Nanobody mutations against ferredoxin III

The target is ferredoxin III from Pseudomonadota, possibly a single domain of the protein: MADFTITLPSGRAWTPKFAESINEEKCIGCGRCFKVCGRDVLQLVGLNDEGERIAVGDDEDDDEYEKKVMTIANPENCVGCEACMKICPKKCYTHSAAQAA

The starting nanobody, numbered sequentially along its chain, is: DVQLVESGGGLVQPGGSLRLSCAASESSSHDYNLAWYRQGPGEQRELVAVILHYDLTGYADSVKGRFTISRDNAKNMVYLLMSNLRPEDTAVYYCNRFRYKPWGQGTQVTVSS

The predicted pose of the binder on its target:
Amino acid sequence: MADFTITLPSGRAWTPKFAESINEEKCIGCGRCFKVCGRDVLQLVGLNDEGERIAVGDDEDDDEYEKKVMTIANPENCVGCEACMKICPKKCYTHSAAQAA
Amino acid sequence: DVQLVESGGGLVQPGGSLRLSCAASESSSHDYNLAWYRQGPGEQRELVAVILHYDLTGYADSVKGRFTISRDNAKNMVYLLMSNLRPEDTAVYYCNRFRYKPWGQGTQVTVSS
Repeated sequence: MADFTITLPSGRAWTPKFAESINEEKCIGCGRCFKVCGRDVLQLVGLNDEGERIAVGDDEDDDEYEKKVMTIANPENCVGCEACMKICPKKCYTHSAAQAA
Repeated sequence: DVQLVESGGGLVQPGGSLRLSCAASESSSHDYNLAWYRQGPGEQRELVAVILHYDLTGYADSVKGRFTISRDNAKNMVYLLMSNLRPEDTAVYYCNRFRYKPWGQGTQVTVSS
């Protein structure tokens, strides 16, 4: 089966590449990907010293987490633009195409 | 979560046309990437057409030029217009959020002389 492609208004073919995973070990929690993605795909979470995910508030001084990482909360909202991968300073993302029939 | 219900299937002769409908339970359906899939007898489910945000559309090579996906946000409907149907288009057709796992009942399309 071939990769699924979109014909853009210009007439060019484009193969969307959808966000599949984020390497939490490389992620620095900078939020650049969240800022560039406007489609409610990503969510910033905290990781405590036991590796558990916890909610992140706006106030960073009272949290019980060791670091913040970006997660893919709603992968179905992704449109395959790859902006998140392109802005990531730590190259944390893996993307893949959808398969056509 | 939005609920999606497929309808419009039936028996049609080769070369014929059908329009499948996908009714969404909530007005927010225009915010989702939506897709039509199909599964033929003894086959795996396959992606047929997708409509992304901003109504960008894409099609499997096997249906390009014959099938058209569209969305009517005022009616919370997604359609699949199928033209020039062939026996190999015989399948259960499913409407779903793109890359979402829970499946509905589907609607049967049978193309037979």

All structures and outcomes here are computed predictions, and none has been tested by experiment.

Trial 1. N33D/R97K/R99Y ranks worse than the starting design, which remains the incumbent. In that design, N33 in CDR1 hydrogen-bonds to the backbone of target E76 and C78. In CDR3, R97 forms a salt bridge with target E76, while R99 rests against target F18, pairs with E20 and hydrogen-bonds to the backbone of P75. The mutant cannot be placed reliably on the target. Disruption of this polar network is a plausible cause, but no single mutation can be blamed.

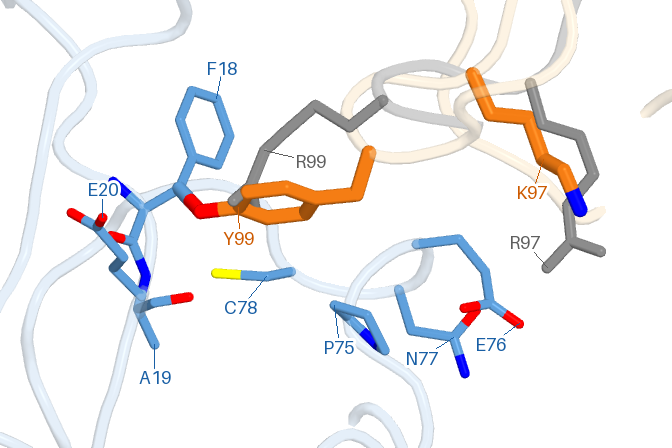
R99Y and R97K near target F18, E20, P75 and E76, with old side chains in gray, new ones in orange and target residues in blue. Dashes in these pictures mark polar contacts in a single prediction; the text counts only contacts that most of the models share.

Trial 2. H53A, in CDR2, is computed to be favorable and gives a new incumbent. The histidine both lies against target R39, a loop residue, and hydrogen-bonds to it; alanine keeps only the packing. That hydrogen bond is evidently dispensable, and a small side chain may sit more easily beside the long arginine.

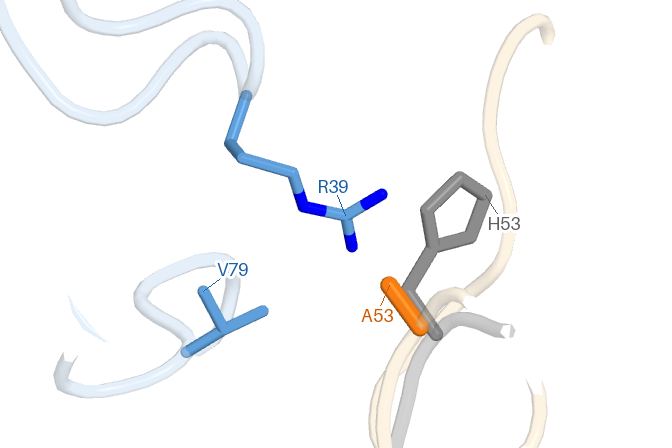
H53A beside target R39 and V79.

Trial 3. Y32F/N33M/Y100I is expected to be a weaker binder than the incumbent and is set aside. Binder position 32 makes no lasting contact with either side chain, and position 100 touches target E76 with both. Methionine at 33 lies against target N77, C78 and V79 but gives up the asparagine's hydrogen bonds, and binder R97 loses its packing against target E76. The missing hydrogen bonds are a likely cost, although the trial does not isolate them.

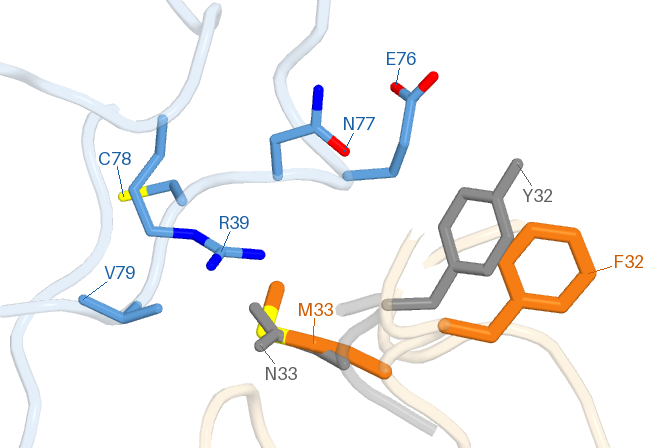
N33M and Y32F with target R39, E76, N77, C78 and V79.

Trial 4. Y32H/Y59P/F98Q ranks far worse, so the incumbent stands. Beforehand, binder Y32 has no persistent contact, Y59 only grazes target F4 and T5, and F98 lies against target F18 and A98. Afterward, the model finds no dependable binding arrangement. Proline may distort the backbone at the end of CDR2, and glutamine removes an aromatic ring from the interface, but these effects cannot be separated.

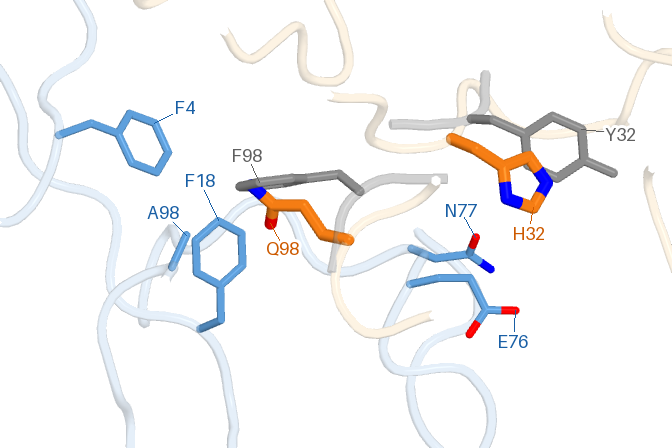
F98Q and Y32H with target F4, F18, E76, N77 and A98.

Trial 5. T57I, in CDR2, is expected to be a stronger binder and becomes the incumbent. Threonine merely brushes target I6 and T7, whereas with isoleucine the binder's backbone hydrogen-bonds to that of T7, in a target strand. Binder Y54 also gains contact with target R39, and binder R99 makes its hydrogen bond to the backbone of target P75, a contact that comes and goes between designs. Since the new bond at 57 joins main chains, isoleucine presumably acts indirectly, by settling this segment against the strand.

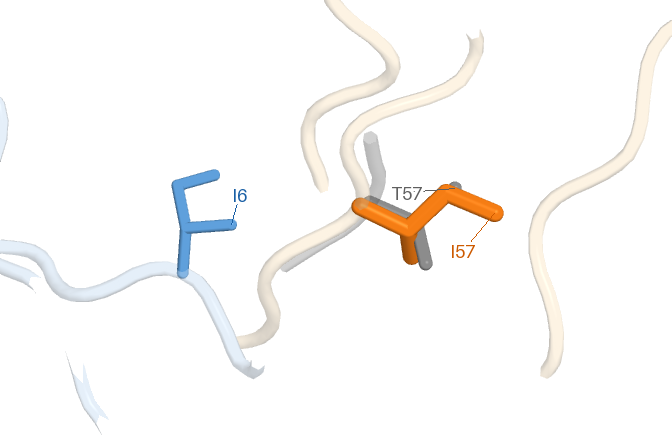
T57I beside target I6.

Trial 6. S29I/H30S/F98H ranks better, and all three mutations pass into the incumbent. CDR1 positions 29 and 30 have no regular contact with the target before or after. Histidine at 98 keeps a ring against target F18 but loses the contact with target A98. Binder R99 now leans on target P75 instead of hydrogen-bonding to its backbone. These small shifts do not clearly explain the gain, and the credit belongs to the set.

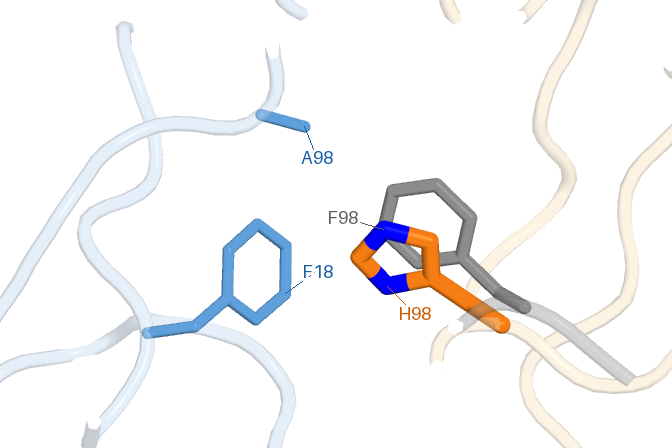
F98H with target F18 and A98.

Trial 7. S28H leaves the ranking about where it is and is not adopted. Neither serine nor histidine at this CDR1 position engages the target consistently, which probably explains the indifference to a larger side chain.

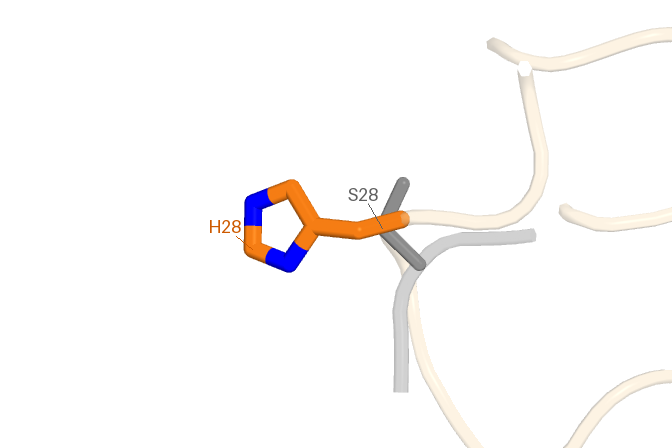
S28H, with no target residue close enough to be drawn.

Trial 8. D31N/L52Y/K101N is computed to be strongly unfavorable and is dropped. Binder position 31 loses its backbone hydrogen bond to target R39, and position 101 stays out of contact. L52, in CDR2, touches target I6; tyrosine also reaches target V79 and hydrogen-bonds to its backbone. Binder L47 gains main-chain bonds to target Q99 and A101, and binder L56 meets target I6, but the bond between binder I57 and target T7 disappears. The pattern suggests a shifted binder whose new contacts do not repay the loss.

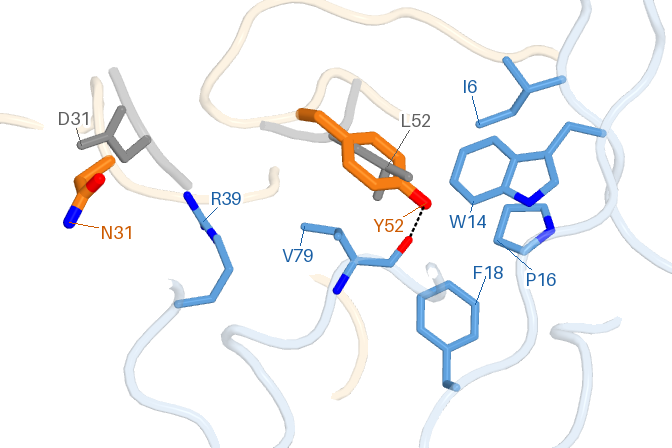
L52Y and D31N with target I6, W14, P16, F18, R39 and V79.

Trial 9. D31N alone is computed to be about neutral, and the incumbent is unchanged. Asparagine keeps the backbone hydrogen bond to target R39, so the aspartate's charge appears unnecessary. The setback in trial 8 therefore more likely comes from the other mutations or from the combination.

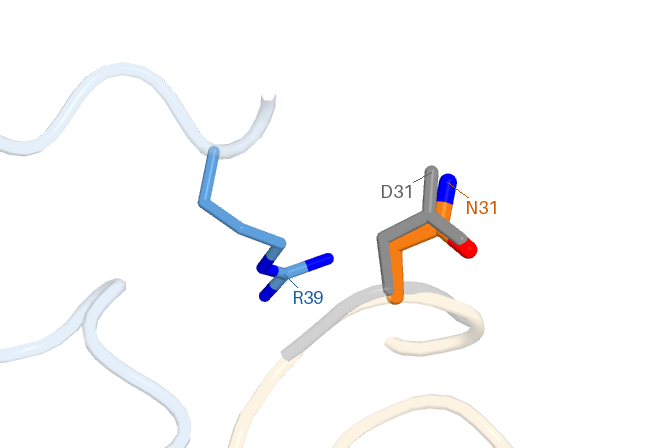
D31N beside target R39.

Trial 10. With D31E the design again ranks about the same, and aspartate is retained. Glutamate preserves the backbone hydrogen bond and adds a salt bridge to target R39. An ion pair can bring little net benefit when both partners are already well hydrated, which may be the case here.

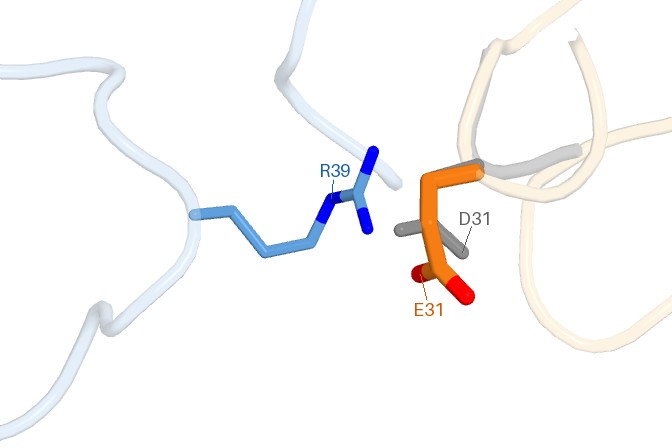
D31E beside target R39.

Trial 11. D31N/A53Y/I57P is expected to be a much weaker binder and is discarded. Binder N31 keeps the bond to target R39, and tyrosine at 53 presses against target R39 and V79, which alanine now only skims. Proline at 57, lacking an amide hydrogen, loses the main-chain bond to target T7. New contacts from binder L52, L56 and K64 to target W14, I6 and T5, respectively, do not compensate. Since D31N alone is neutral, suspicion falls on the proline, the added bulk at 53, or both.

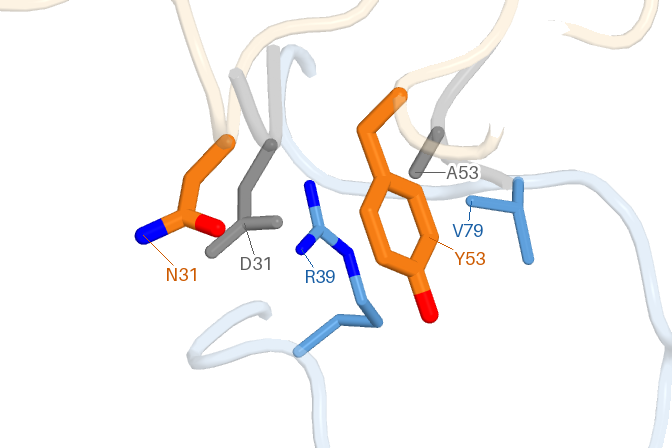
A53Y and D31N with target R39 and V79.

Trial 12. G58W, in CDR2, ranks far worse than the incumbent, which stays. Glycine makes only glancing contact with target F4, T5 and I6, while tryptophan lies against target F4, I6 and A100. Despite some new contacts elsewhere, binder I57 loses its bond to target T7, and binder R99 loses both its salt bridge to target E20 and a hydrogen bond to the backbone of A19. The large ring probably acts as a wedge that displaces the binder.

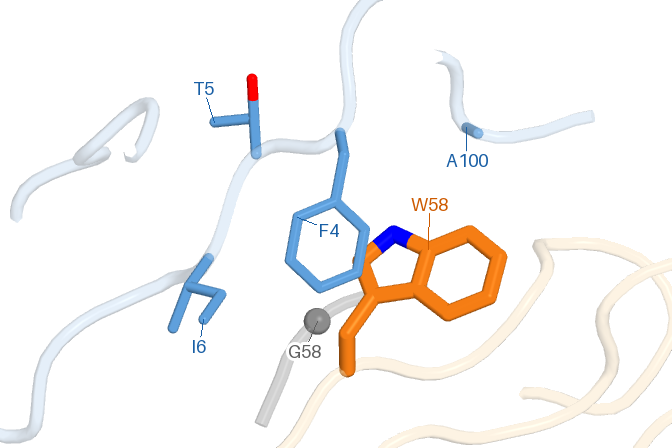
G58W with target F4, T5, I6 and A100.

Trial 13. L52F is computed to be highly unfavorable and is not kept. Phenylalanine extends the leucine's contact with target I6 to F18 and V79, a seemingly good hydrophobic match. Yet the rearrangement of trial 8 returns: binder L47 bonds to target Q99 and A101, binder L56 meets target I6, and binder I57 lets go of target T7. A ring at 52 thus suffices to produce this shift, apparently because it is too large for the space.

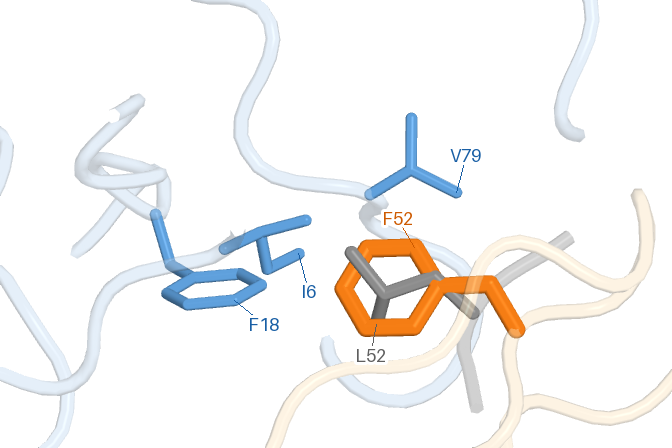
L52F with target I6, F18 and V79.

Trial 14. R97H ranks far worse and leaves the incumbent in place. The arginine lies along target E76 and hydrogen-bonds to N77, both in a helix. With histidine, no trustworthy model of the complex emerges. Being shorter and mostly uncharged, it probably cannot replace arginine's reach and positive charge beside the acidic residue.

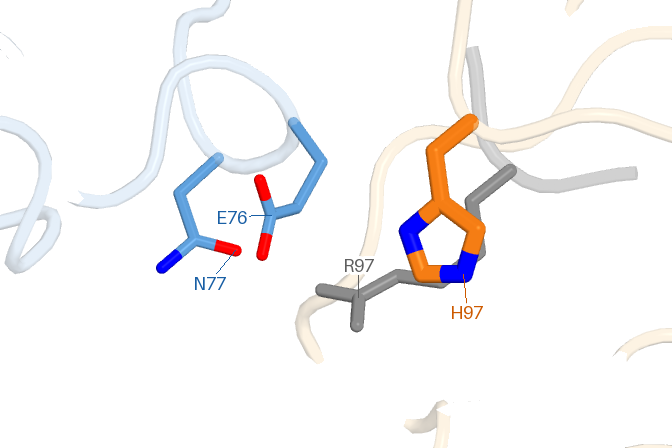
R97H with target E76 and N77.

Trial 15. D31Q/Y54Q/R97Y is expected to be a far weaker binder, and none of it is carried forward. Binder Q31 preserves the backbone bond to target R39, but Q54 scarcely reaches that arginine, against which Y54 had rested. Y97 hardly meets target E76 and loses the bond to N77. Binder L56 gains contact with target I6 and L8, and binder R99 bonds again to the backbone of target P75. Losing R97 is a likely cause given trial 14, though Y54Q may contribute.

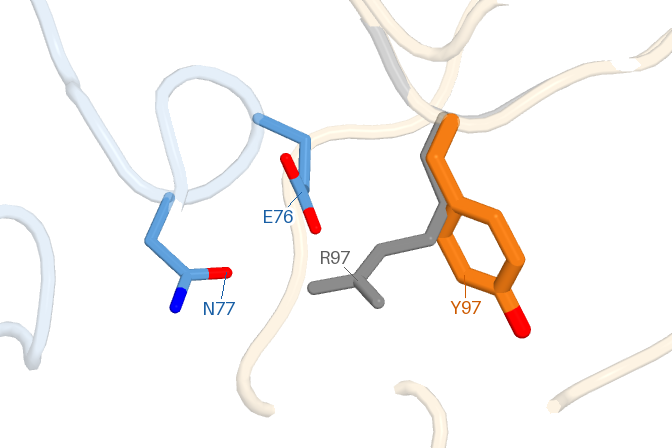
R97Y with target E76 and N77.

Trial 16. N33L is computed to be strongly unfavorable, so asparagine stays. Leucine is similar in size and touches target F18 and V79, but its side chain cannot hydrogen-bond to the backbone of target E76 and C78. Together with the methionine of trial 3, this suggests that the target's main chain needs a polar partner here more than it needs hydrophobic cover.

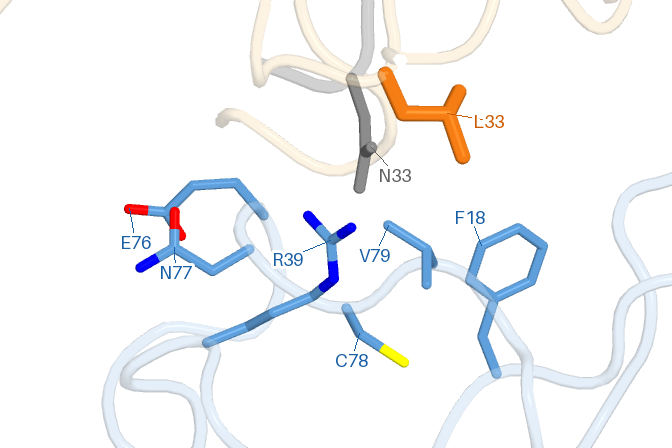
N33L with target F18, E76, N77, C78 and V79.

Trial 17. L52W ranks far worse and does not displace the incumbent. Tryptophan spreads across target I6, P16, F18 and V79. Binder L47 and A60 gain contacts with target A101, and binder L56 with target I6, while binder I57 again loses its bond to target T7. Tyrosine, phenylalanine and tryptophan all accompany this exchange, which points to excess bulk as the common problem.

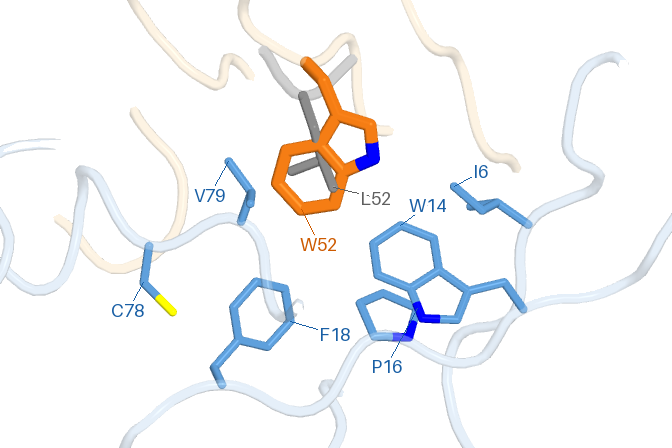
L52W with target I6, W14, P16, F18 and V79.

Trial 18. R99M is expected to be a weaker binder and is not taken up. Methionine reproduces the arginine's packing against target F18 and P75, but loses the salt bridge to E20 and the hydrogen bond to the backbone of A19. The comparison suggests that arginine's charged tip contributes beyond what its nonpolar stem provides.

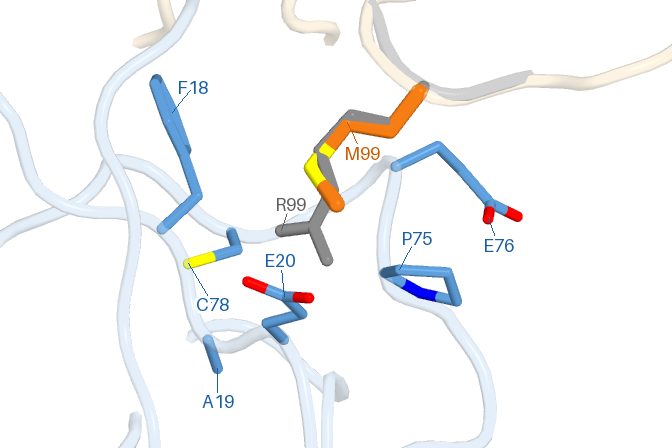
R99M with target F18, A19, E20 and P75.

The best design is the incumbent from trial 6, carrying S29I/H30S/H53A/T57I/F98H. It ranks far better than the starting design, although its predicted interface is only moderately confident.

Its sequence is: DVQLVESGGGLVQPGGSLRLSCAASESSISDYNLAWYRQGPGEQRELVAVILAYDLIGYADSVKGRFTISRDNAKNMVYLLMSNLRPEDTAVYYCNRHRYKPWGQGTQVTVSS

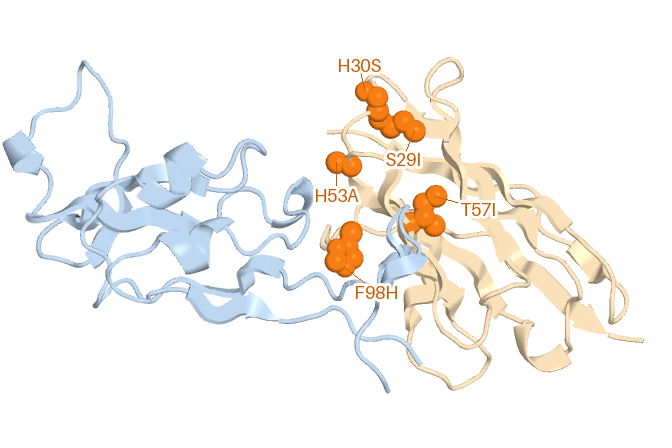
The whole final complex, with the target in pale blue, the binder in pale orange and the side chains that differ from the start as orange spheres.

Against this target, the predictions favor a polar network around E20 and the stretch from P75 to C78. Binder N33 supplies an amide for the backbone of target E76 and C78, R97 reaches target E76 and N77, and R99 pairs with target E20 while bonding to A19. A ring at binder position 98 lies against target F18, with histidine serving in the best design.

They also favor a close fit along the target segment from F4 to T7. Binder L47 and V50 cover target F4, the aliphatic L52 meets target I6, glycine at 58 leaves room, and isoleucine at 57 supports the main-chain bond to target T7. Near target R39, the preferred binder has a small residue at 53 and retains Y54, while position 31, which bonds through its backbone, accepts aspartate, asparagine or glutamate.

The predictions disfavor hydrophobic replacements for binder N33 and R99, removal of R97, and bulky rings at 52 or 58. Prolines at 57 and 59 are suspect too, though each appears only alongside other mutations. Extra contact area is not expected to help when it costs the hydrogen bonds that align the binder with the target's backbone.